Q: The target is a type II toxin-antitoxin system RelE/ParE family toxin from Sandaracinus.

Target sequence: MLRAKLTPRARGELTRITEWWRAERPSAPELVLDELEAALATLTTAPHLGVAYPRARPGTRRFLLTQTRFHVDYAVRGGDLIVLSIWSSLRRHGPRLG

Starting nanobody, numbered sequentially: QVQLQESGGGLVQAGGSLRLSCAASGRTISRYNIGWFRQAPGKEREFVATVDVKFPRLVYADFVKGRFTLSRDNAKNMVYLQMNSLKPEDTAVYYCGAIGIRIGGEEVPLKTYWGQGTQVTVSS

Folding the sequences together gives this model.
Amino acid sequence: MLRAKLTPRARGELTRITEWWRAERPSAPELVLDELEAALATLTTAPHLGVAYPRARPGTRRFLLTQTRFHVDYAVRGGDLIVLSIWSSLRRHGPRLG
Amino acid sequence: QVQLQESGGGLVQAGGSLRLSCAASGRTISRYNIGWFRQAPGKEREFVATVDVKFPRLVYADFVKGRFTLSRDNAKNMVYLQMNSLKPEDTAVYYCGAIGIRIGGEEVPLKTYWGQGTQVTVSS
């Protein structure tokens, strides 16, 4: 079972996303964080579930949070699952990873 | 703070079916994804299926290929694994597991709880 870690970029993105979500969705203000935590619990046990996304780097995968519609870009490095970026699936282009 | 109790294992012929049950309890059980893992002798424990605690996402390992169905009764805190079309390579001890993650500081701590396991043996 892998350990989950967030890059400084992904942590900054999560902070901005959760602040935005709380302001825009006051009836379910923690939904993004809750869904991300549940998804990471799943991915640490089944890291291959994300779709391969080699345009960023070899070994990068992308997992969709189906309720909040955010993508989680991640890689497996050693015994770690590294969250590289979190971003809205409603954007036409993903963030640059590198 | 989370207790897990498996049942329903046994001996079955290839092609047969079994239904595993996991009774989950504890004040914080709603913070955990609940799933099934298995371990054959001399092998590492491997993922079989999981359900998200708050989001009805069912996830299966590739080897399941539609043969197993995970379901959850939230009122009873029960998680079930219906195993159909069993093969000899499905022989293992099956564990119920609770997996939780909290994101708050620089680290992302993972907490896990395991049941005692239930033996599944599939004869050819």
């Amino acid at each position: 079972m892998l350990r989950a870690k967030l890059t400084p970029r992904a942590r900054g993105e999560l902070t901005r996303i959760t602040e935005w979500w709380r302001a825009e969705r006051p009836s379910a203000p923690e939904l993004v964080l809750d869904e991300l935590e549940a998804a990471l619990a799943t991915l640490t046990t089944a890291p291959h579930l994300g779709v391969a996304y080699p345009r960023a780097r070899p070994g990068t995968r992308r997992f969709l949070l189906t309720q909040t519609r955010f993508h989680v870009d991640y890689a497996v490095r050693g015994g770690d699952l590294i969250v590289l970026s979190i971003w809205s699936s409603l954007r036409r282009h993903g963030p640059r990873l590198g | 703070q989370v207790q897990l109790q498996e049942s329903g294992g046994g001996l079955v012929q290839a092609g047969g079916s079994l239904r595993l049950s996991c009774a989950a309890s504890g004040r914080t059980i709603s913070r955990y994804n609940i799933g099934w893992f298995r371990q054959a002798p001399g092998k590492e424990r491997e993922f079989v299926a999981t359900v998200d605690v708050k989001f009805p996402r069912l996830v299966y390992a590739d080897f399941v290929k539609g043969r197993f169905t995970l379901s959850r009764d939230n009122a009873k805190n029960m998680v079930y694994l219906q195993m159909n079309s069993l093969k000899p390579e499905d022989t293992a001890v099956y564990y119920c597991g609770a997996i939780g993650i909290r994101i708050g500081g620089e680290e992302v701590p993972l907490k896990t709880y395991w049941g005692q396991g239930t033996q599944v043996t599939v004869s050819s």

A: All structures and binding outcomes here are computed, not measured.

Q: The first round changes the binder's Lys54 to Tyr and Val59 to Asn in CDR2, and Val108 to Leu in CDR3. Lys54 forms a salt bridge with target Asp34, Val59 touches target Thr42 and Leu49, and Val108 touches target Ala4. Does this compromise predicted recognition?

A: Yes, severely. No reliable binding arrangement emerges. Losing a charge pair and making a greasy contact polar could both hurt, but the substitutions cannot be judged separately.

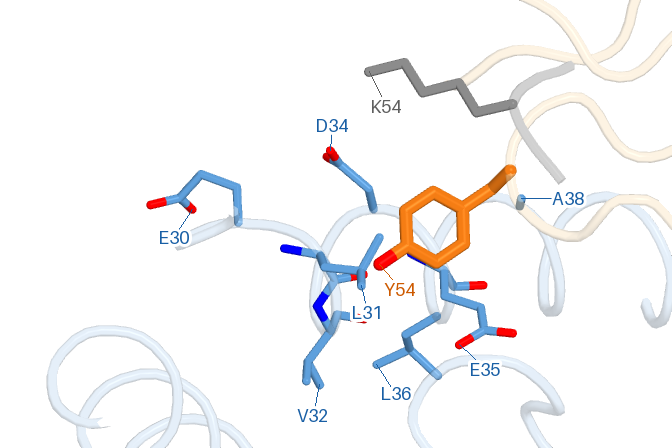
Lys54 to Tyr near target Asp34, overlaid on the earlier pose, with the old side chain gray, the new orange and target residues blue. In every panel, a dashed line is a polar contact in that particular model; only those that persist from model to model count as bonds in the text.

Q: Next come Arg57 to His in CDR2 and Ile99 to Leu in CDR3. Arg57 rests against target Phe63, and Ile99 against target Met1 and Ala41. Is predicted binding worse or better?

A: Much worse. His57 makes no lasting contact, perhaps being too short. Leu99 keeps target Met1 but trades Ala41 for Thr45. Either change could be responsible.

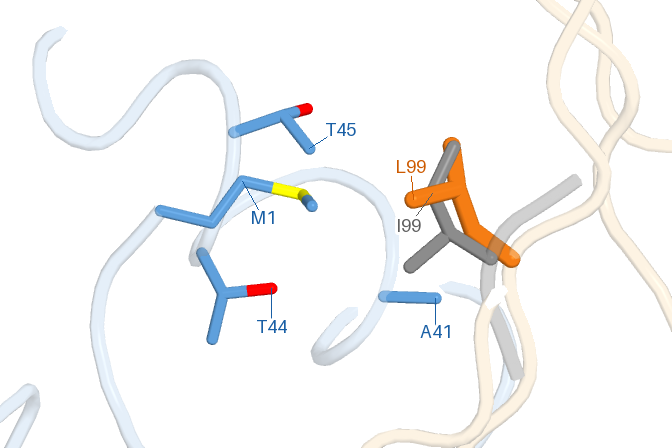
Ile99 to Leu beside target Met1, Ala41 and Thr45.

Q: In CDR1, Asn33 hydrogen-bonds to target Thr42 and the Ala38 backbone. Asp52 in CDR2 grazes target Ala38, and Ile101 in CDR3 lies on target Leu40 and Ala41. Say what Asn33 to Asp, Asp52 to Asn and Ile101 to Lys do to the modelled interaction.

A: They loosen it drastically, leaving no trustworthy pose. Aspartate lacks asparagine's side-chain hydrogen-bond donor, and lysine brings charge to a nonpolar patch; both are plausible causes.

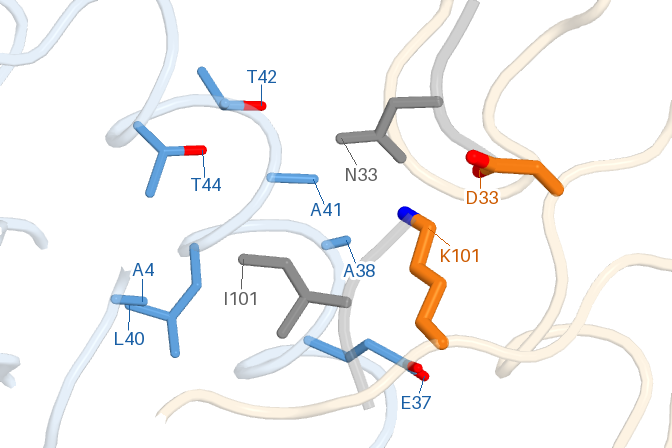
Ile101 to Lys and Asn33 to Asp near target Ala38, Leu40, Ala41 and Thr42.

Q: Do Asn33 to Tyr and Thr112 to Asn represent a predicted improvement? Asn33 has those two hydrogen bonds, and Thr112 in CDR3 touches target Met1.

A: No, a large regression, with no dependable placement on the target. Tyrosine may be too bulky so near the target helix, though Asn112 could also contribute.

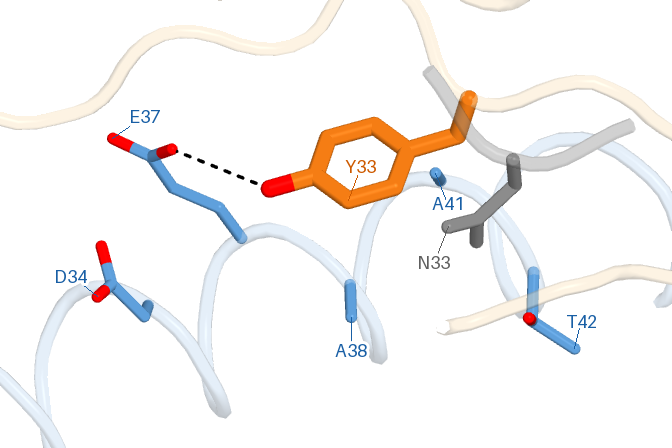
Asn33 to Tyr near target Ala38 and Thr42.

Q: Phe55 in CDR2 covers target Leu31, Asp34, Glu35, Ala38 and Gln67. Does Phe55 to Thr weaken or strengthen the predicted grip?

A: It weakens it, so the starting design remains the current lead. Thr55 reaches only target Glu35 and Gln67. The binder's Asn33 and Lys54 add packing while its Phe47 loses target Thr45. A small side chain probably cannot replace the ring's broad coverage.

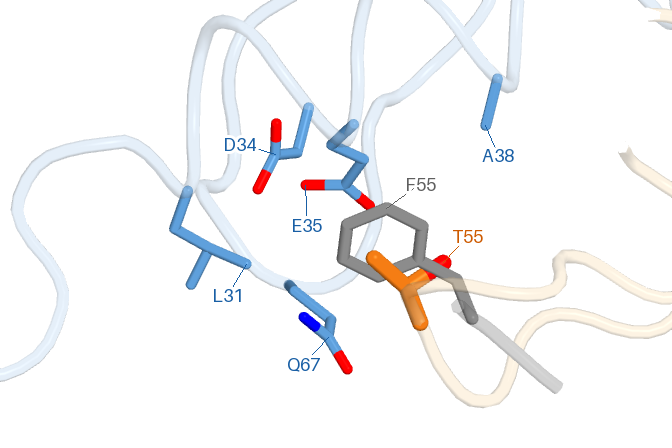
Phe55 to Thr among target Leu31, Asp34, Glu35, Ala38 and Gln67.

Q: Leu110 in CDR3 leans on target Met1. Does Leu110 to Gln compromise predicted recognition?

A: No, recognition improves, and this becomes the current lead. Gln110 hydrogen-bonds to the backbone of target Leu2. Exposed backbone offers polar partners that leucine cannot use, and other binder residues still cover Met1, which may explain the gain.

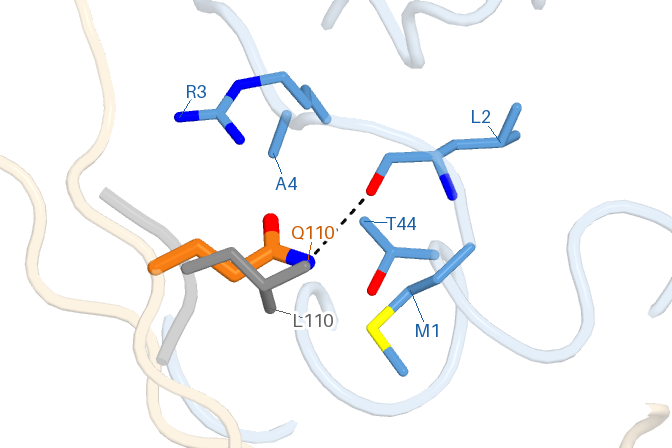
Leu110 to Gln beside target Met1 and Leu2.

Q: Ile103 in CDR3 nestles among target Leu14, Leu33, Leu36, Glu37 and Leu40, and makes a backbone hydrogen bond with Glu37. Is predicted binding worse or better with Ile103 to Tyr?

A: Neither, so isoleucine stays. Tyr103 keeps the hydrogen bond and exchanges target Leu36 and Leu40 for Leu6 and Arg11, while the binder's Gly105 loses its bond to Arg11. The pocket seems to accept another large, mostly nonpolar side chain.

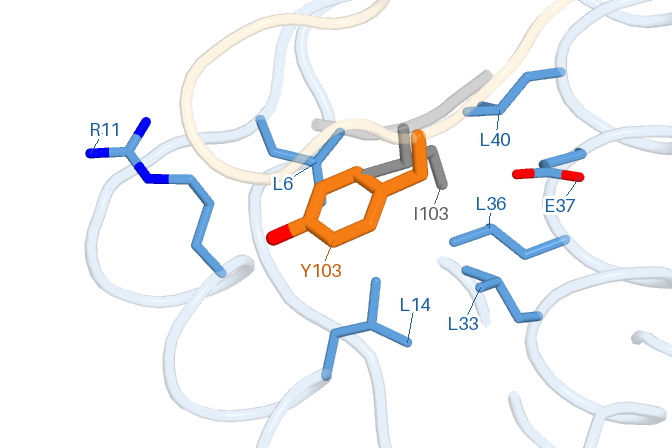
Ile103 to Tyr among target Leu6, Arg11, Leu14, Leu33 and Glu37.

Q: Say what Lys54 to Tyr, Pro56 to Asn and Ile99 to Tyr do to the modelled interaction. Lys54 pairs with target Asp34, Pro56 in CDR2 has no regular partner, and Ile99 now touches target Met1, Ala41 and Thr45.

A: They loosen it greatly. The binder sits differently, and none of the new residues holds a contact. A lost salt bridge or crowding at position 99 might dislodge it.

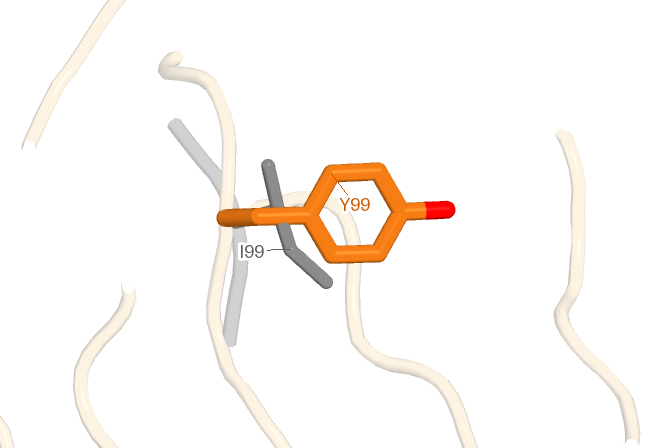
Ile99 to Tyr, with the old binder overlaid on the new pose and no target residue near enough to draw.

Q: Do Phe55 to Tyr and Ile101 to Asn represent a predicted improvement? Phe55 spans its broad patch around target Glu35, and Ile101 covers target Leu40 and Ala41.

A: No, a steep regression. Tyr55 keeps only target Glu35 and Gln67, while Asn101 retains its neighbors. The binder's Glu106 and Gln110 gain hydrogen bonds and Gly105 loses one. Added polarity at two packing positions may be the cost.

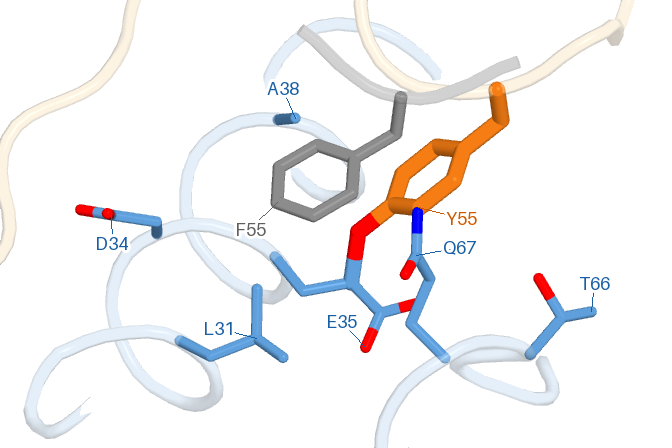
Phe55 to Tyr near target Leu31, Glu35 and Gln67.

Q: Lys54 pairs with target Asp34, Pro56 has no stable contact, and Glu106 in CDR3 brushes target Arg11. Do Lys54 to Arg, Pro56 to Gly and Glu106 to Gly weaken or strengthen the predicted grip?

A: They strengthen it, and all three enter the current lead. Arg54 keeps the salt bridge and also packs against Asp34. Gly56 stays out of contact, Gly106 makes a backbone hydrogen bond with Arg11, and the binder's Arg57 bonds to the backbone of target Leu64. Glycine may let the loops settle, but no substitution can take sole credit.

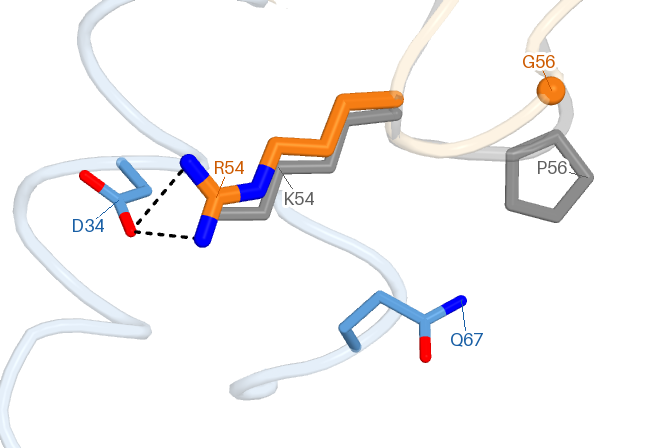
Lys54 to Arg and Pro56 to Gly near target Asp34 and Gln67.

Q: Ile99 and Ile101 together cover target Met1, Leu40, Ala41 and Thr45. Do Ile99 to Leu and Ile101 to Arg compromise predicted recognition?

A: Yes, badly; no convincing complex forms. Like lysine, arginine may be costly to bury here, but Leu99 also appeared in an earlier large loss.

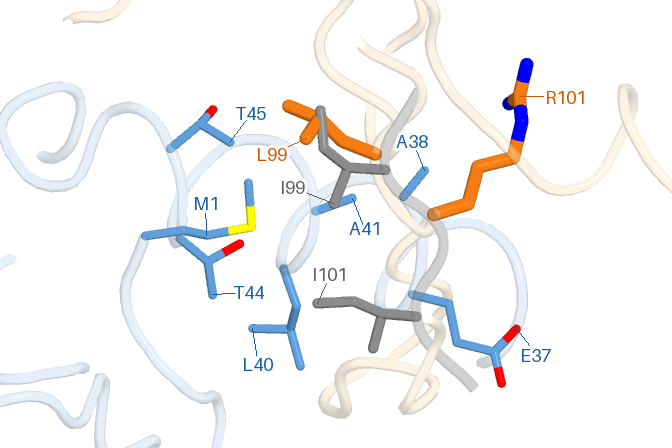
Ile101 to Arg and Ile99 to Leu, overlaid on the earlier pose near target Met1, Leu40 and Ala41.

Q: Val59 now touches target Leu49, and Ile103 fills the target's leucine-rich pocket. Is predicted binding worse or better with Val59 to Leu and Ile103 to Asn?

A: Far worse. Leu59 adds target Thr42 and Phe63, but Asn103 loses its hold entirely. Among other shifts, the binder's Arg31 loses a salt bridge to target Glu37, and its Ile99 and Trp114 leave target Met1. The emptied pocket is the likelier cause, since asparagine is small and polar.

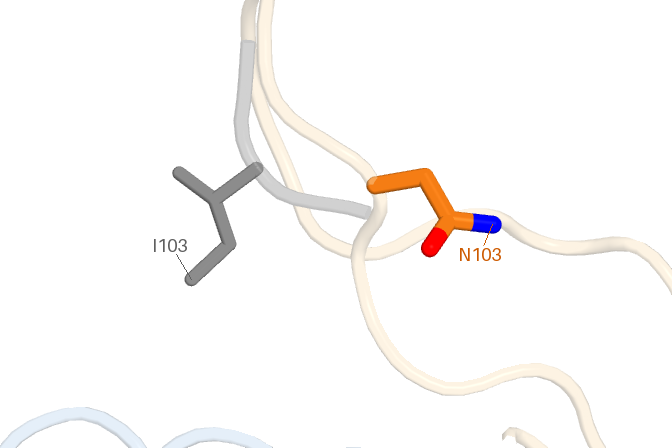
Ile103 to Asn, with the old binder overlaid on the new pose and no target residue within drawing range.

Q: Say what Arg54 to Lys, Glu107 to Thr and Val108 to Ile do to the modelled interaction. Arg54 pairs with target Asp34, Glu107 in CDR3 skims target Arg11, and Val108 touches target Ala4.

A: Nothing notable; it holds, and the current lead stands. Lys54 keeps the salt bridge, and Thr107 remains marginal. Ile108 adds target Lys5 and Leu6, while the binder's Trp114 loses target Met1. Either positive residue seems workable at position 54.

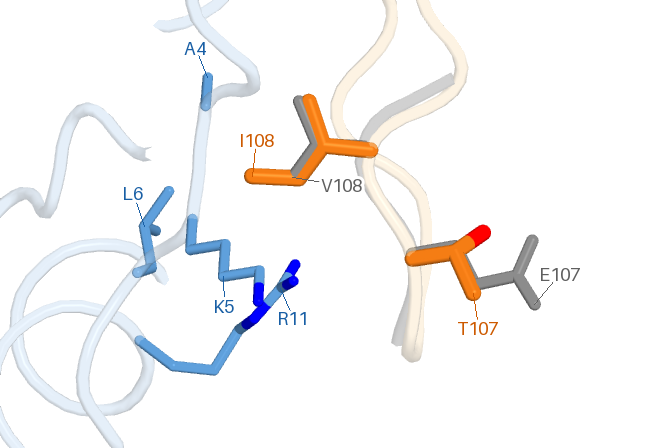
Val108 to Ile and Glu107 to Thr near target Ala4, Lys5, Leu6 and Arg11.

Q: Neither Thr28 in CDR1 nor Pro109 in CDR3 consistently touches the target. Do Thr28 to Ser and Pro109 to Glu represent a predicted improvement?

A: Yes, and both join the current lead. Neither new residue makes a lasting contact. The binder's Ile101 gains target Glu37, and its Ile103 loses target Leu40. These contacts do not explain the improvement.

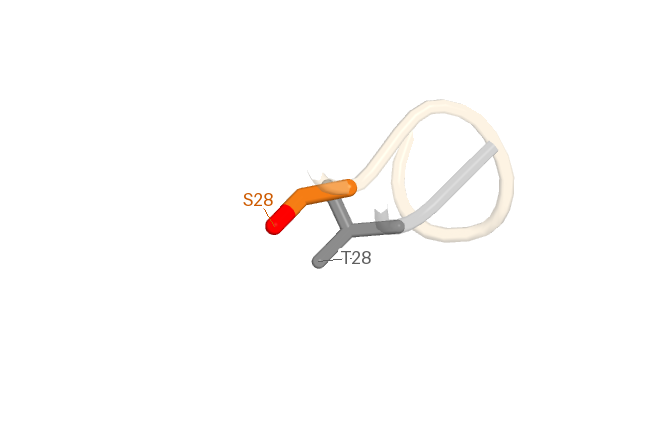
Thr28 to Ser, with no target residue close enough to draw.

Q: Arg102 in CDR3 only grazes target Glu37. Does Arg102 to Ser weaken or strengthen the predicted grip?

A: Neither; it is essentially unchanged, and arginine stays. Ser102 is equally peripheral, suggesting that the nearby opposite charges contribute little.

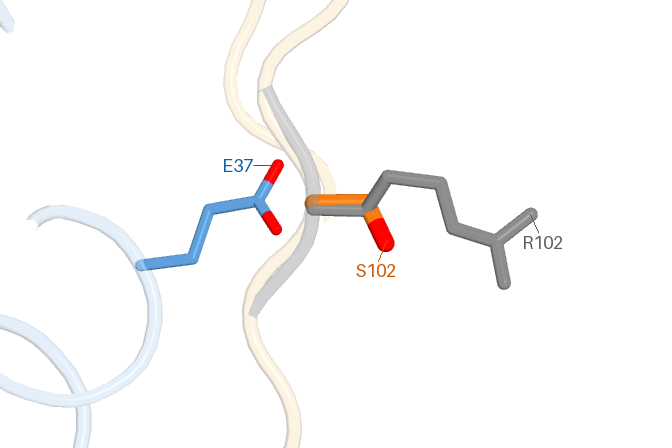
Arg102 to Ser near target Glu37.

Q: Ile101 now lies on target Glu37, Leu40 and Ala41. Does Ile101 to Tyr compromise predicted recognition?

A: No, recognition is about the same, and isoleucine is kept. Tyr101 retains those contacts, adds target Ala4 and Thr44, and hydrogen-bonds to the Ala4 backbone. The binder's Asn33, Phe47 and Ile99 each lose a contact, perhaps offsetting the gains.

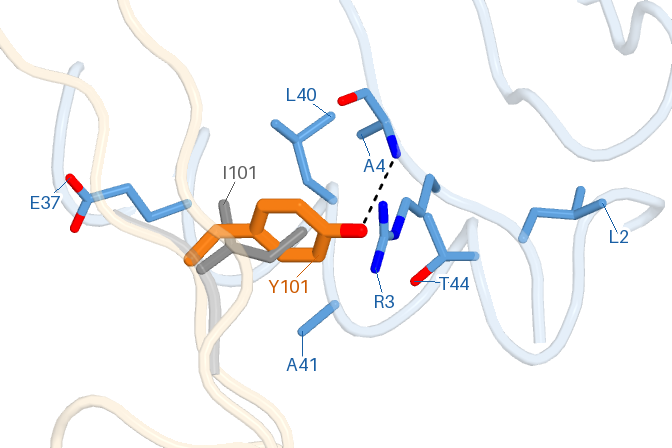
Ile101 to Tyr among target Ala4, Glu37, Leu40, Ala41 and Thr44.

Q: Given Arg102's faint contact with target Glu37, is predicted binding worse or better with Arg102 to Asn?

A: Neither, and the current lead stands. Asn102 also just brushes Glu37, so side-chain identity appears to matter little here.

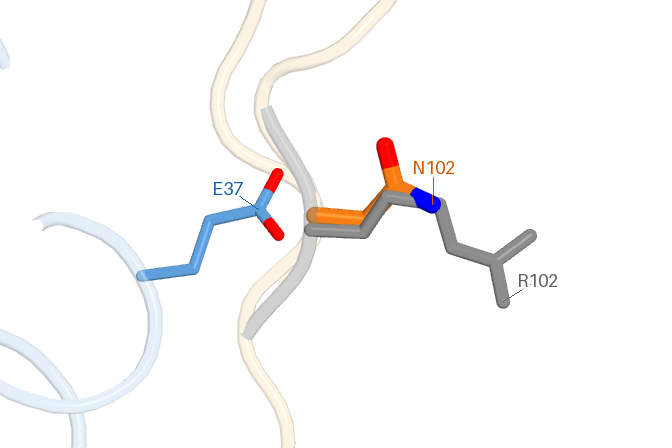
Arg102 to Asn near target Glu37.

Q: Which design is best overall?

A: The one carrying Thr28 to Ser, Lys54 to Arg, Pro56 to Gly, Glu106 to Gly, Pro109 to Glu and Leu110 to Gln. It is predicted to bind far better than the start, with a confidently modelled interface.

Its sequence: QVQLQESGGGLVQAGGSLRLSCAASGRSISRYNIGWFRQAPGKEREFVATVDVRFGRLVYADFVKGRFTLSRDNAKNMVYLQMNSLKPEDTAVYYCGAIGIRIGGGEVEQKTYWGQGTQVTVSS

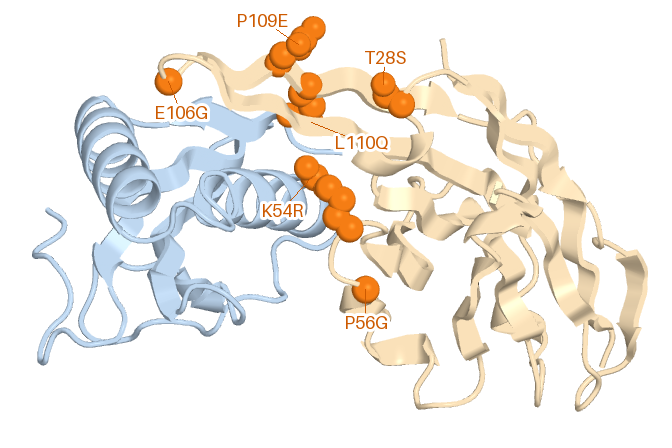
The final complex, with the target pale blue, the binder pale orange and side chains that differ from the start as orange spheres.

Q: What does this target want from a binder?

A: The predictions favor nonpolar packing along the target helix from Leu31 to Thr45. The binder's Phe55 covers one end, Ile99 and Ile101 flank target Ala41, and Ile103 fills the leucine-rich pocket. Tyrosine is tolerated at 101 and 103, without gain. Framework Phe37, Phe47 and Trp114 cover target Met1, Thr45 and Ala46 between them, while CDR2's Arg57 and Val59 meet target Phe63 and Leu49.

They also favor well-placed polar groups. Gln110, the only gain from a lone substitution, bonds to the backbone of target Leu2 and Ala4 in the final model. Asn33 bonds to target Ala38 and Thr42, and Arg31 pairs with target Glu37. Lysine or arginine suits position 54, although its salt bridge is not evident in the final model. Position 102 is permissive.

The predictions argue against shrinking Phe55. Charged or small polar residues at 101, asparagine at 103, tyrosine at 54 or 55, and replacing Asn33 or Ile99 also look risky, though each was tested only alongside other substitutions.